# Reshaping a minibinder against ketosteroid isomerase

An arginine reaches out from a loop of ketosteroid isomerase from Mesorhizobium sp., placing a positive charge beside a largely helical surface. This enzyme was the target of an 88-residue minibinder.

Target sequence: MSDTPNVEAAKGFFEAQRGDGLDAAINGYVHPDFRFVVSCVCNDELRALIPWAGYEHRGCEGYRRLITLLFSEYQSLACETTRFTDAGNQVFVEGHFRLRHRETAKIAESDFLVRLEMRNGRIVMGQMYENTAAIAEARRAD

Starting binder: MSEDEEMEKELEELAKEYKGRKGNPQQAKLPLSYLKSLSPEEFFSPDKERRKEILRILKAAVQDSPDPEEVLKVFREQEREKEEELAR

Structure prediction before any mutation:
């Protein structure tokens, strides 16, 4: 089956990120007005538990900071995107990850859903829904 | 000793520990690119929480890098730039 243009762009974005090219992913697939959210917007309680969650990361620099903070604490053991669903001006991306916290050695596992908003063939907004309880618990020292 | 000097010594100790290891070159590229993009004011933030974040990013870069000395070079360049700005 052929992918729609928006699904092709979404797949390209994730493939580029998995390679050596966050810059390539941003330059190739992301709208200048890009913003990204992990879980929900404006939740100070969540932000206190997970430094990159509960608020909007603005612009490409905000996204770069988010990804850098995440991998400064977690080593990726597995991360797969398993389904891309075209919904017009949105693409829904399903997947799962398994991460190890660098300090505690605890494992955080989650299925995830990313809702992407598309504009002019580029990603203008992303919102990641994941098991934030697993992420927060793995950050806790015993 | 200043807070910056303490960070440098901590990184030097970690770099010695990780010298000669294979590392994870793919995971190391992201934190190095990010750290190089920061101004000295951002890198040596007066905000305690932000400083802890930067230190965590530096440590992850040292742990993942096949050449931990490259991370130290980034830190020292930021120190040099900071000192030059203060001298103006």
């Amino acid at each position: 089956m052929s992918d729609t243009p928006n699904v092709e762009a979404a797949k390209g974005f994730f493939e580029a990120q998995r390679g050596d090219g966050l810059d390539a992913a941003i330059n190739g697939y992301v709208h200048p007005d890009f913003r990204f959210v992990v879980s929900c917007v404006c939740n100070d309680e969540l932000r206190a538990l997970i430094p990159w969650a509960g608020y909007e990361h603005r612009g490409c620099e905000g996204y770069r900071r988010l990804i850098t903070l995440l991998f400064s604490e977690y080593q990726s053991l597995a991360c797969e995107t398993t389904r891309f669903t075209d919904a017009g001006n949105q693409v829904f991306v399903e997947g799962h990850f398994r991460l190890r916290h660098r300090e505690t050695a605890k494992i955080a596992e989650s299925d995830f859903l990313v809702r992407l908003e598309m504009r002019n063939g580029r990603i203008v907004m992303g919102q990641m829904y994941e098991n934030t309880a697993a992420i927060a618990e793995a950050r806790r020292a015993d | 000793m200043s807070e910056d000097e303490e960070m440098e010594k901590e990184l030097e100790e970690l770099a010695k520990e990780y010298k000669g290891r294979k590392g994870n070159p793919q995971q190391a590229k992201l934190p190095l690119s990010y750290l190089k993009s920061l101004s000295p004011e951002e890198f040596f933030s007066p905000d305690k929480e932000r400083r802890k974040e930067i230190l965590r990013i530096l440590k992850a870069a040292v742990q993942d890098s096949p050449d931990p000395e490259e991370v130290l070079k980034v830190f020292r360049e930021q120190e040099r730039e900071k000192e030059e700005e203060l001298a103006r």

That arginine, target R102, began in a salt bridge with binder D64. The binder's second helix lay against target L22 and R64 to T68, while its third ran from target R65 past S72 to R102. Every structure and outcome here came from computation, not measurement. Each design added substitutions to the parent sequence, the best binder up to that point, and was compared with it.

## Helices 2 and 3 along the target

The first design, K29E, reversed the charge of a helix 2 lysine that only grazed target D20. With K29E, the binder was expected to bind about as tightly as before. The glutamate found no lasting partner, suggesting that this peripheral charge mattered little, and the parent sequence was unchanged.

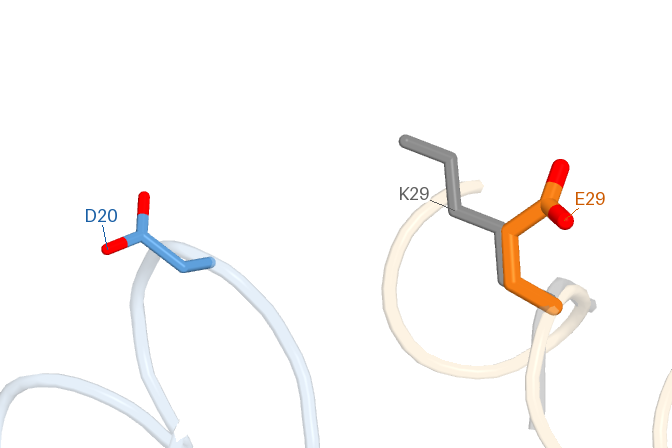
K29E near target D20, with the old side chain in gray, the new one in orange and target residues in blue. In every panel, a dashed line is a polar contact in that particular model; the discussion ignores those that don't recur across predictions.

Next came S33N/R56Q. S33 had brushed target D23 and R64, while R56 in helix 3 had formed a salt bridge with target E73 but lay near the like charge of target R139. Predicted affinity rose, and the pair entered the parent sequence. N33 made no stable contact, whereas Q56 hydrogen-bonded to target S72 and rested against S72 and E73. Relief of charge repulsion may have helped, although neither substitution was tested alone.

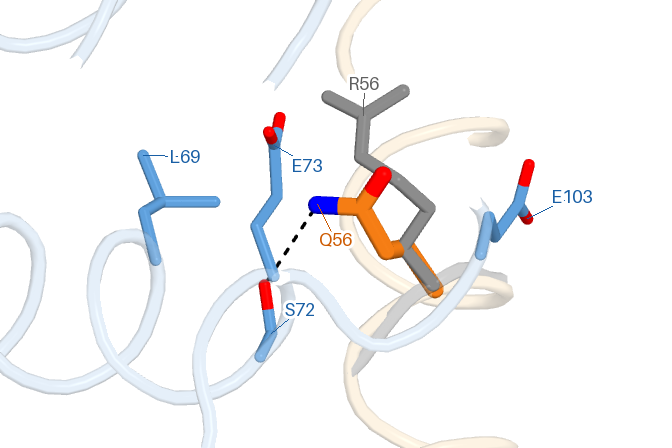
R56Q with target L69, S72, E73 and E103.

P31M replaced a helix 2 proline that scarcely reached target T68. It gave improved computed affinity and was kept. M31 packed against target S72, binder Q27 gained contacts with target F71 and the Y74 backbone, and binder D64 hydrogen-bonded to target Q75. A longer, nonpolar side chain probably helped the helix settle against the surface.

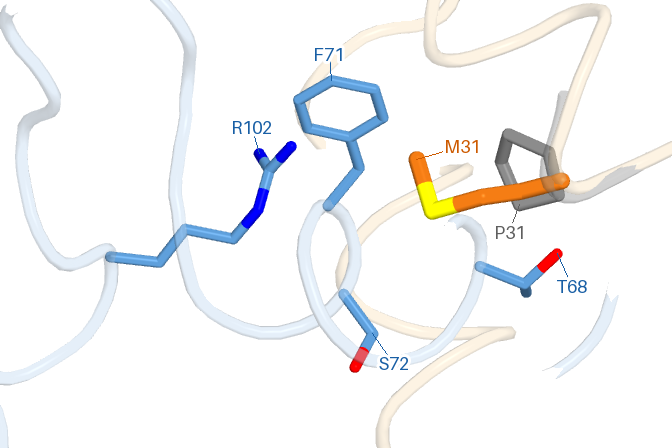
P31M with target T68, F71, S72 and R102.

## The target's strand and loop

In Q27A/Q63R, both glutamines had been engaged: Q27 with target F71 and the backbone of Y74 and S76, and Q63 through a hydrogen bond to target R102. The modelled complex appeared less stable, so the pair was dropped. A27 hardly reached F71, and R63 paired with target E103. Either the shortened side chain or a positive charge near R102 could have been responsible.

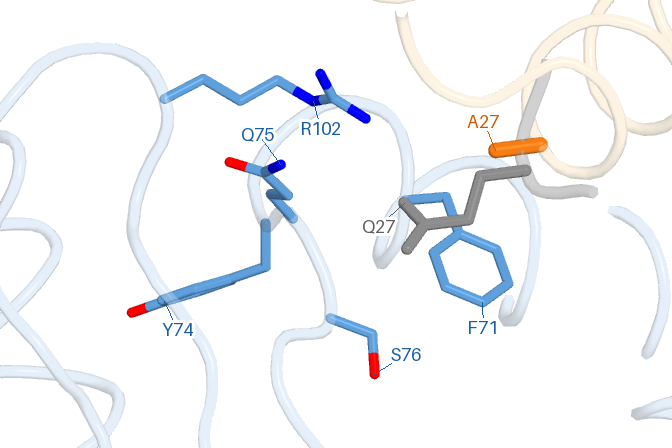
Q27A with target F71, Y74, Q75, S76 and R102.

## The face of the target helix

E53A trimmed a helix 3 glutamate that lay against target L69 and, in the starting binder, had paired with target R65. The target was predicted to be bound far worse, and the design was discarded. No reliable binding arrangement emerged, so any explanation is tentative, but alanine offered neither the reach nor the charge of glutamate.

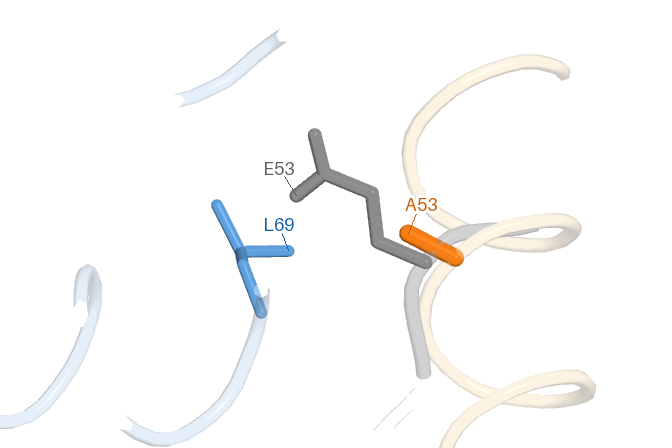
E53A beside target L69.

M31E put an acid in place of the methionine resting on target S72. Once it was made, the binder was expected to grip more loosely, and M31 stayed. E31 formed a salt bridge with target R102, but binder L30 lost target T68 and binder D64 lost its bond to target Q75. The new ion pair apparently did not repay the disturbed fit.

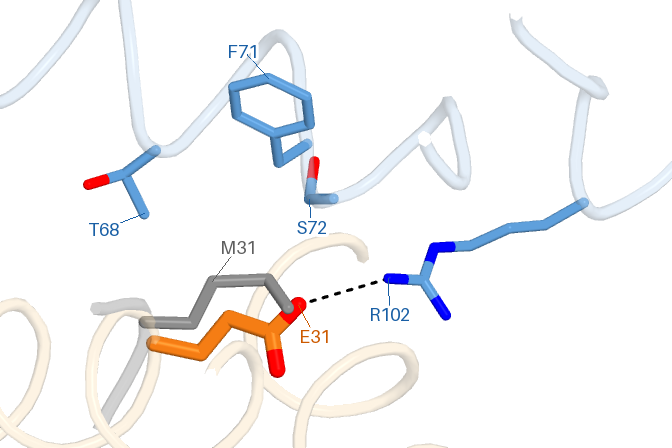
M31E with target T68, F71, S72 and R102.

I57Y enlarged a helix 3 residue packed against target T68 and S72. With it, the binder was predicted to bind less tightly, and isoleucine was retained. Y57 touched the same partners, but binder L30, Y34 and E53 lost contact with target T68, R65 and L69, respectively. The ring may have wedged the surfaces apart.

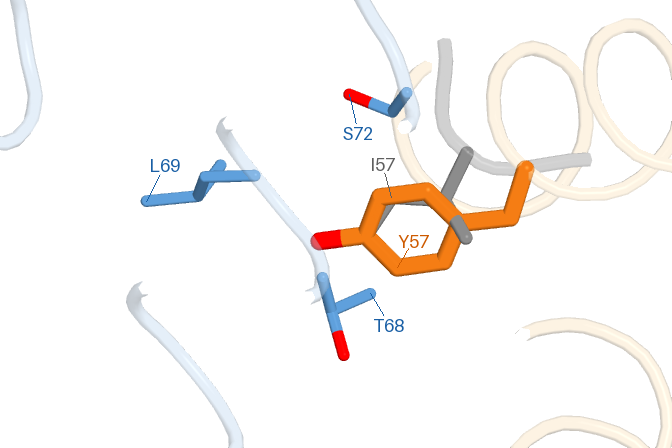
I57Y with target T68, L69 and S72.

## Around target R102

D64E lengthened the binder aspartate that hydrogen-bonded to target Q75 and paired with target R102. Computed affinity held steady, and the parent sequence stood. E64 kept the salt bridge and packed against R102, although the Q75 bond and binder Q27's bonds to the target backbone disappeared. Charge seemed to matter more here than exact length.

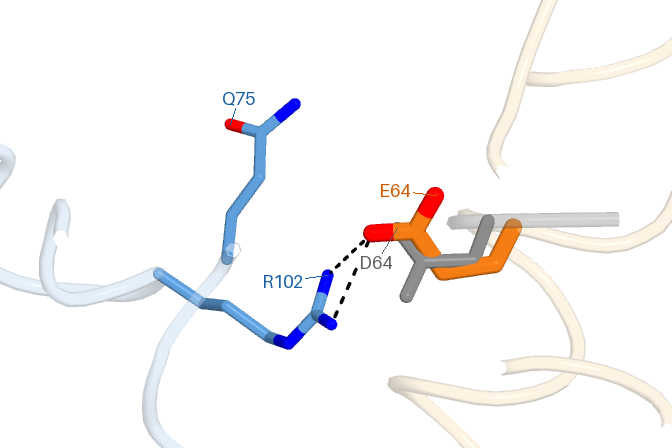
D64E with target Q75 and R102.

N33S/Q63E restored serine where asparagine had no steady partner, and acidified the glutamine bonded to target R102. The pair gave improved predicted affinity and was carried forward. S33 lightly touched target D23, E63 formed a salt bridge with R102, and binder M31 gained packing on target F71. A second acid beside the arginine is a plausible cause, though its contribution was not isolated.

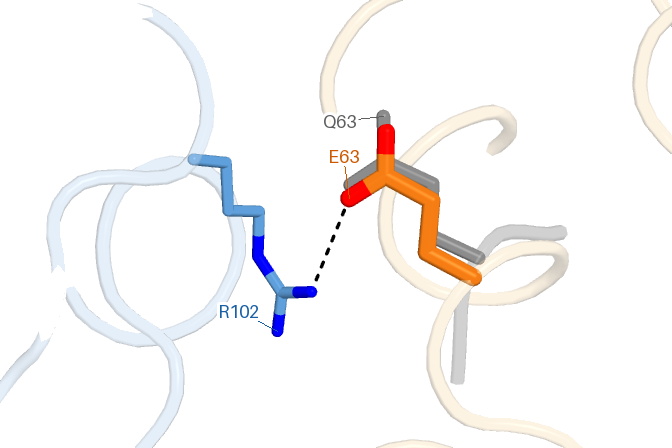
Q63E beside target R102.

## From target R65 to the strand

Y34N removed a helix 2 ring that lay across target R64, R65 and T68. The modelled complex appeared far less stable, so tyrosine remained. N34 reached only T68, and the small amide probably could not replace the ring's broad surface.

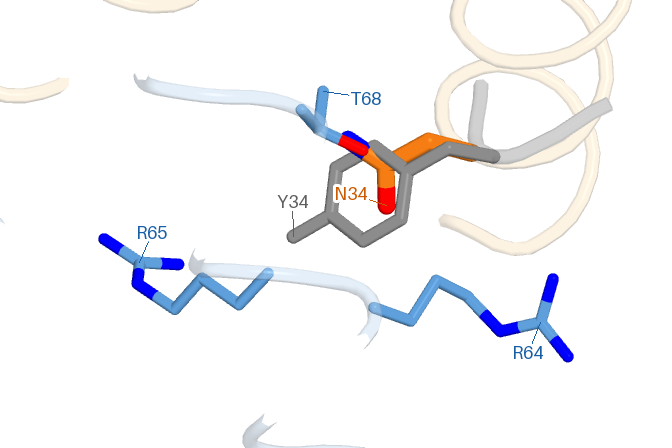
Y34N with target R64, R65 and T68.

Q27N shortened the glutamine that packed on target F71, Q75 and S76 and bonded to the backbone of Y74 and S76. The target was predicted to be bound about as well as by the parent sequence, which was retained. N27 kept only F71, while binder Q26 gained contact with target R18. The backbone bonds thus seemed dispensable.

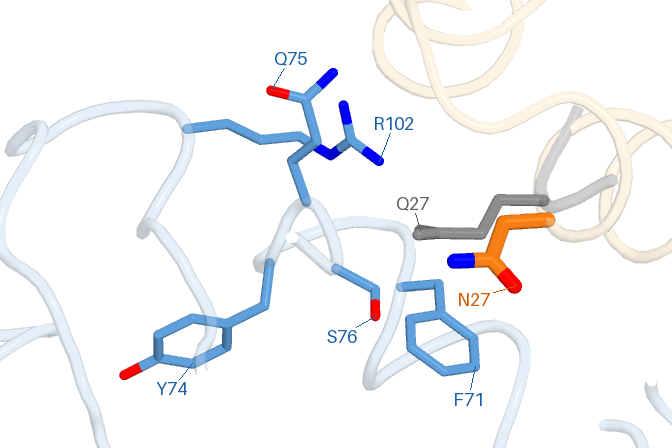
Q27N with target F71, Y74, Q75, S76 and R102.

Q27F/E63Y placed rings at that same glutamine and at the glutamate paired with target R102. The binder was expected to grip far more loosely, and neither was adopted. F27 packed on target F71 and S76, but Y63 only skimmed target Q75 and R102. Binder N24 and Q26 also lost hydrogen bonds to the target backbone. Added bulk, the missing salt bridge or both may explain the decline.

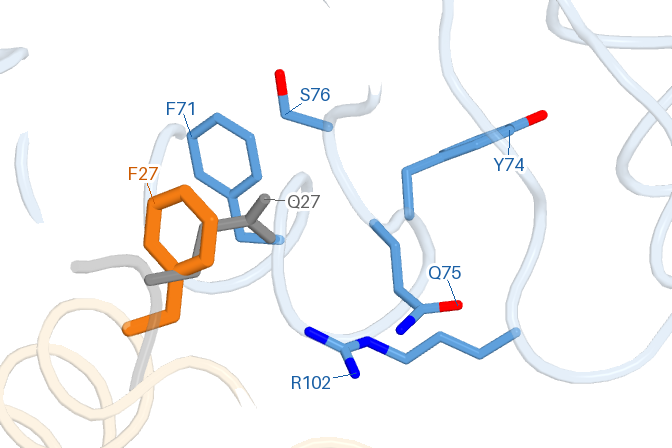
Q27F with target F71, Y74, Q75, S76 and R102.

E53L exchanged the glutamate, now paired with target R65 and resting on target L69, for a nonpolar residue. With E53L, the binder was predicted to bind less tightly, so E53 stayed. Leucine preserved the L69 contact without the salt bridge, and binder I57 lost target S72. Packing alone apparently supplied only part of what glutamate offered.

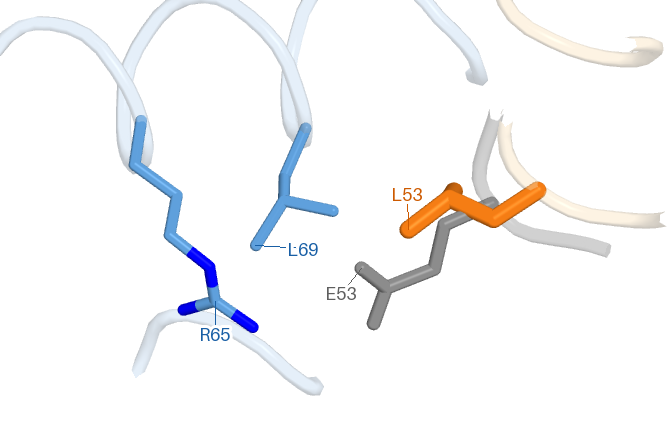
E53L with target R65 and L69.

Y34D/A60G altered the tyrosine spanning target R64, R65 and T68, together with a helix 3 alanine touching target S72 and R102. Predicted affinity fell sharply, and the design was set aside. The binder could not be placed with confidence. Losing the ring may have hurt, as might glycine's tendency to loosen helices, but the effects were inseparable.

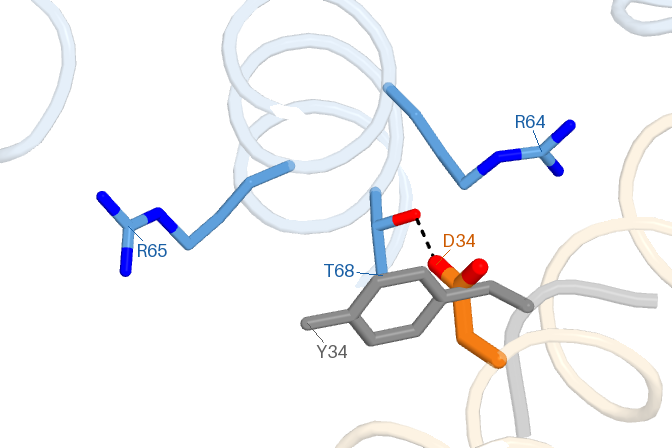
Y34D with target R64, R65 and T68.

Q27E/Y34H changed both the glutamine against target F71 and the strand, and the tyrosine over target R64, R65 and T68. Computed affinity was conserved, leaving the parent sequence in place. E27 touched only F71, and H34 only T68. N34 had kept that same contact, so contacts do not explain the difference. Histidine's ring may have stood in for tyrosine, or E27 may have compensated.

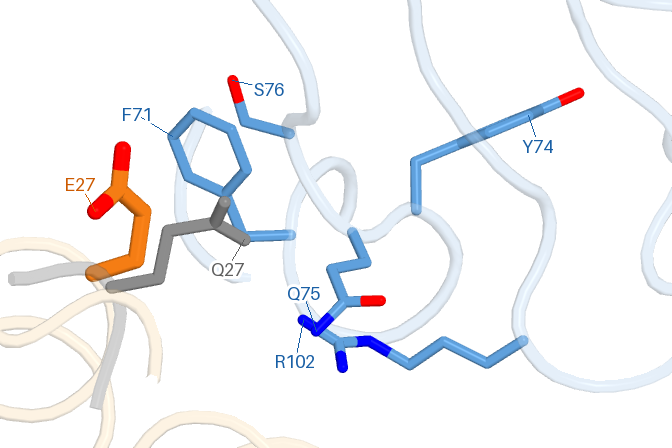
Q27E with target F71, Y74, Q75, S76 and R102.

## The patch around target T68

L30Q introduced an amide where a helix 2 leucine packed on target L22, I67, T68 and F71. The modelled complex appeared more stable, and Q30 joined the parent sequence. It still packed on L22, I67 and F71 while hydrogen-bonding to T68, and binder S33 gained a bond to target D23. Glutamine probably suited this mixed patch by offering a nonpolar stem and a polar tip.

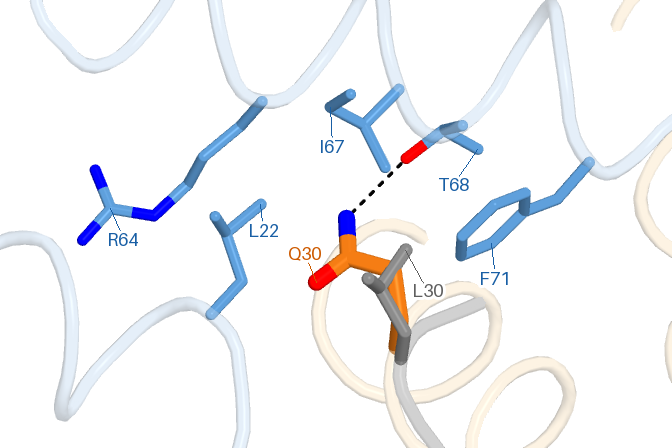
L30Q with target L22, R64, I67, T68 and F71.

## Helix 3 from target R65 to R102

E53W/Q56M replaced the glutamate contacting target R65 and L69 and the glutamine bonded to target S72. The target was predicted to be bound worse, so the pair was not kept. W53 spread over target R65, T68 and L69, M56 lay against target E73, and binder I57 lost S72. Extra nonpolar surface seemingly failed to offset the lost polar interactions.

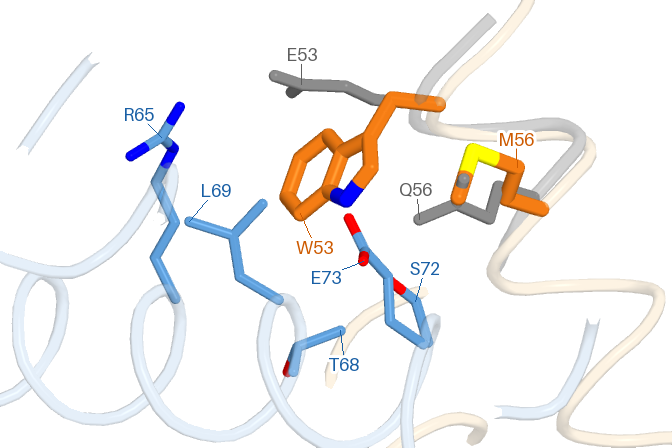
E53W/Q56M with target R65, T68, L69, S72 and E73.

D64N neutralized the binder aspartate that engaged target Q75 and R102. The binder was expected to grip far more loosely, and D64 was retained. N64 barely reached R102, and binder N24 and Q27 lost bonds to the target backbone. Since glutamate had been tolerated, the missing charge was the likely cause.

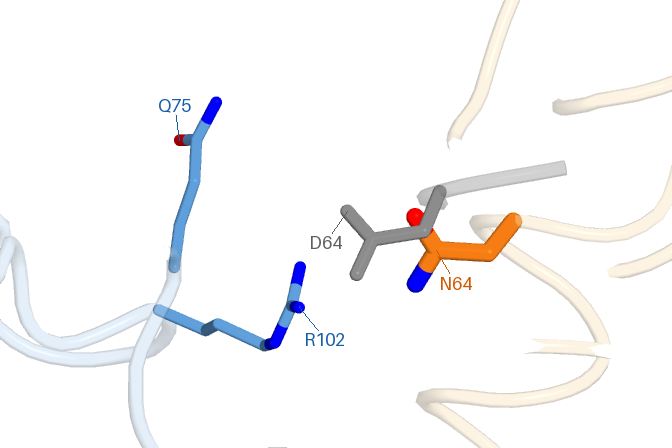
D64N with target Q75 and R102.

## The assembled interface

The best design carried L30Q/P31M/R56Q/Q63E, with position 33 back to serine. Its interface was modelled confidently, and it was predicted to bind far better than the starting binder.

Final binder: MSEDEEMEKELEELAKEYKGRKGNPQQAKQMLSYLKSLSPEEFFSPDKERRKEILQILKAAVEDSPDPEEVLKVFREQEREKEEELAR

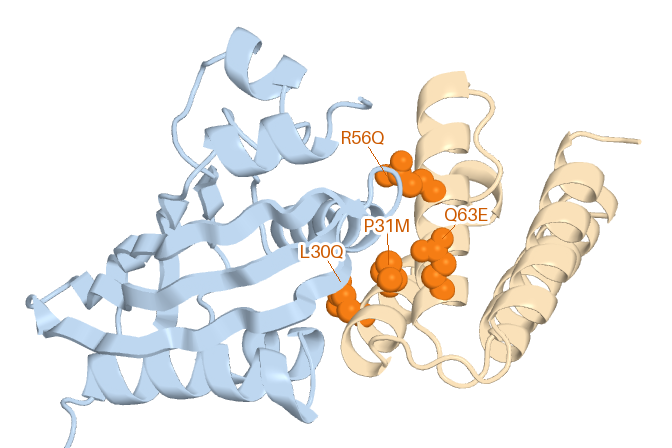
The final complex, with the target in pale blue, the binder in pale orange and side chains that differ from the start as orange spheres.

The predictions favored acids facing the target's arginines: aspartate or glutamate at binder position 64 and probably glutamate at 63 for R102, and glutamate at 53 for R65. Along target T68, F71 and S72, they favored binder Q30 for packing and hydrogen bonding, a flexible nonpolar M31, a compact I57 and probably a polar Q56. Binder position 34 appeared to need a ring, with tyrosine best supported, whereas 27 tolerated other polar side chains and 29 a reversed charge.

The predictions argued against neutralizing binder positions 53 or 64, putting a small polar residue at 34, an acid at 31 or a bulky ring at 57. A new salt bridge was not favored when it came at the expense of the surrounding fit.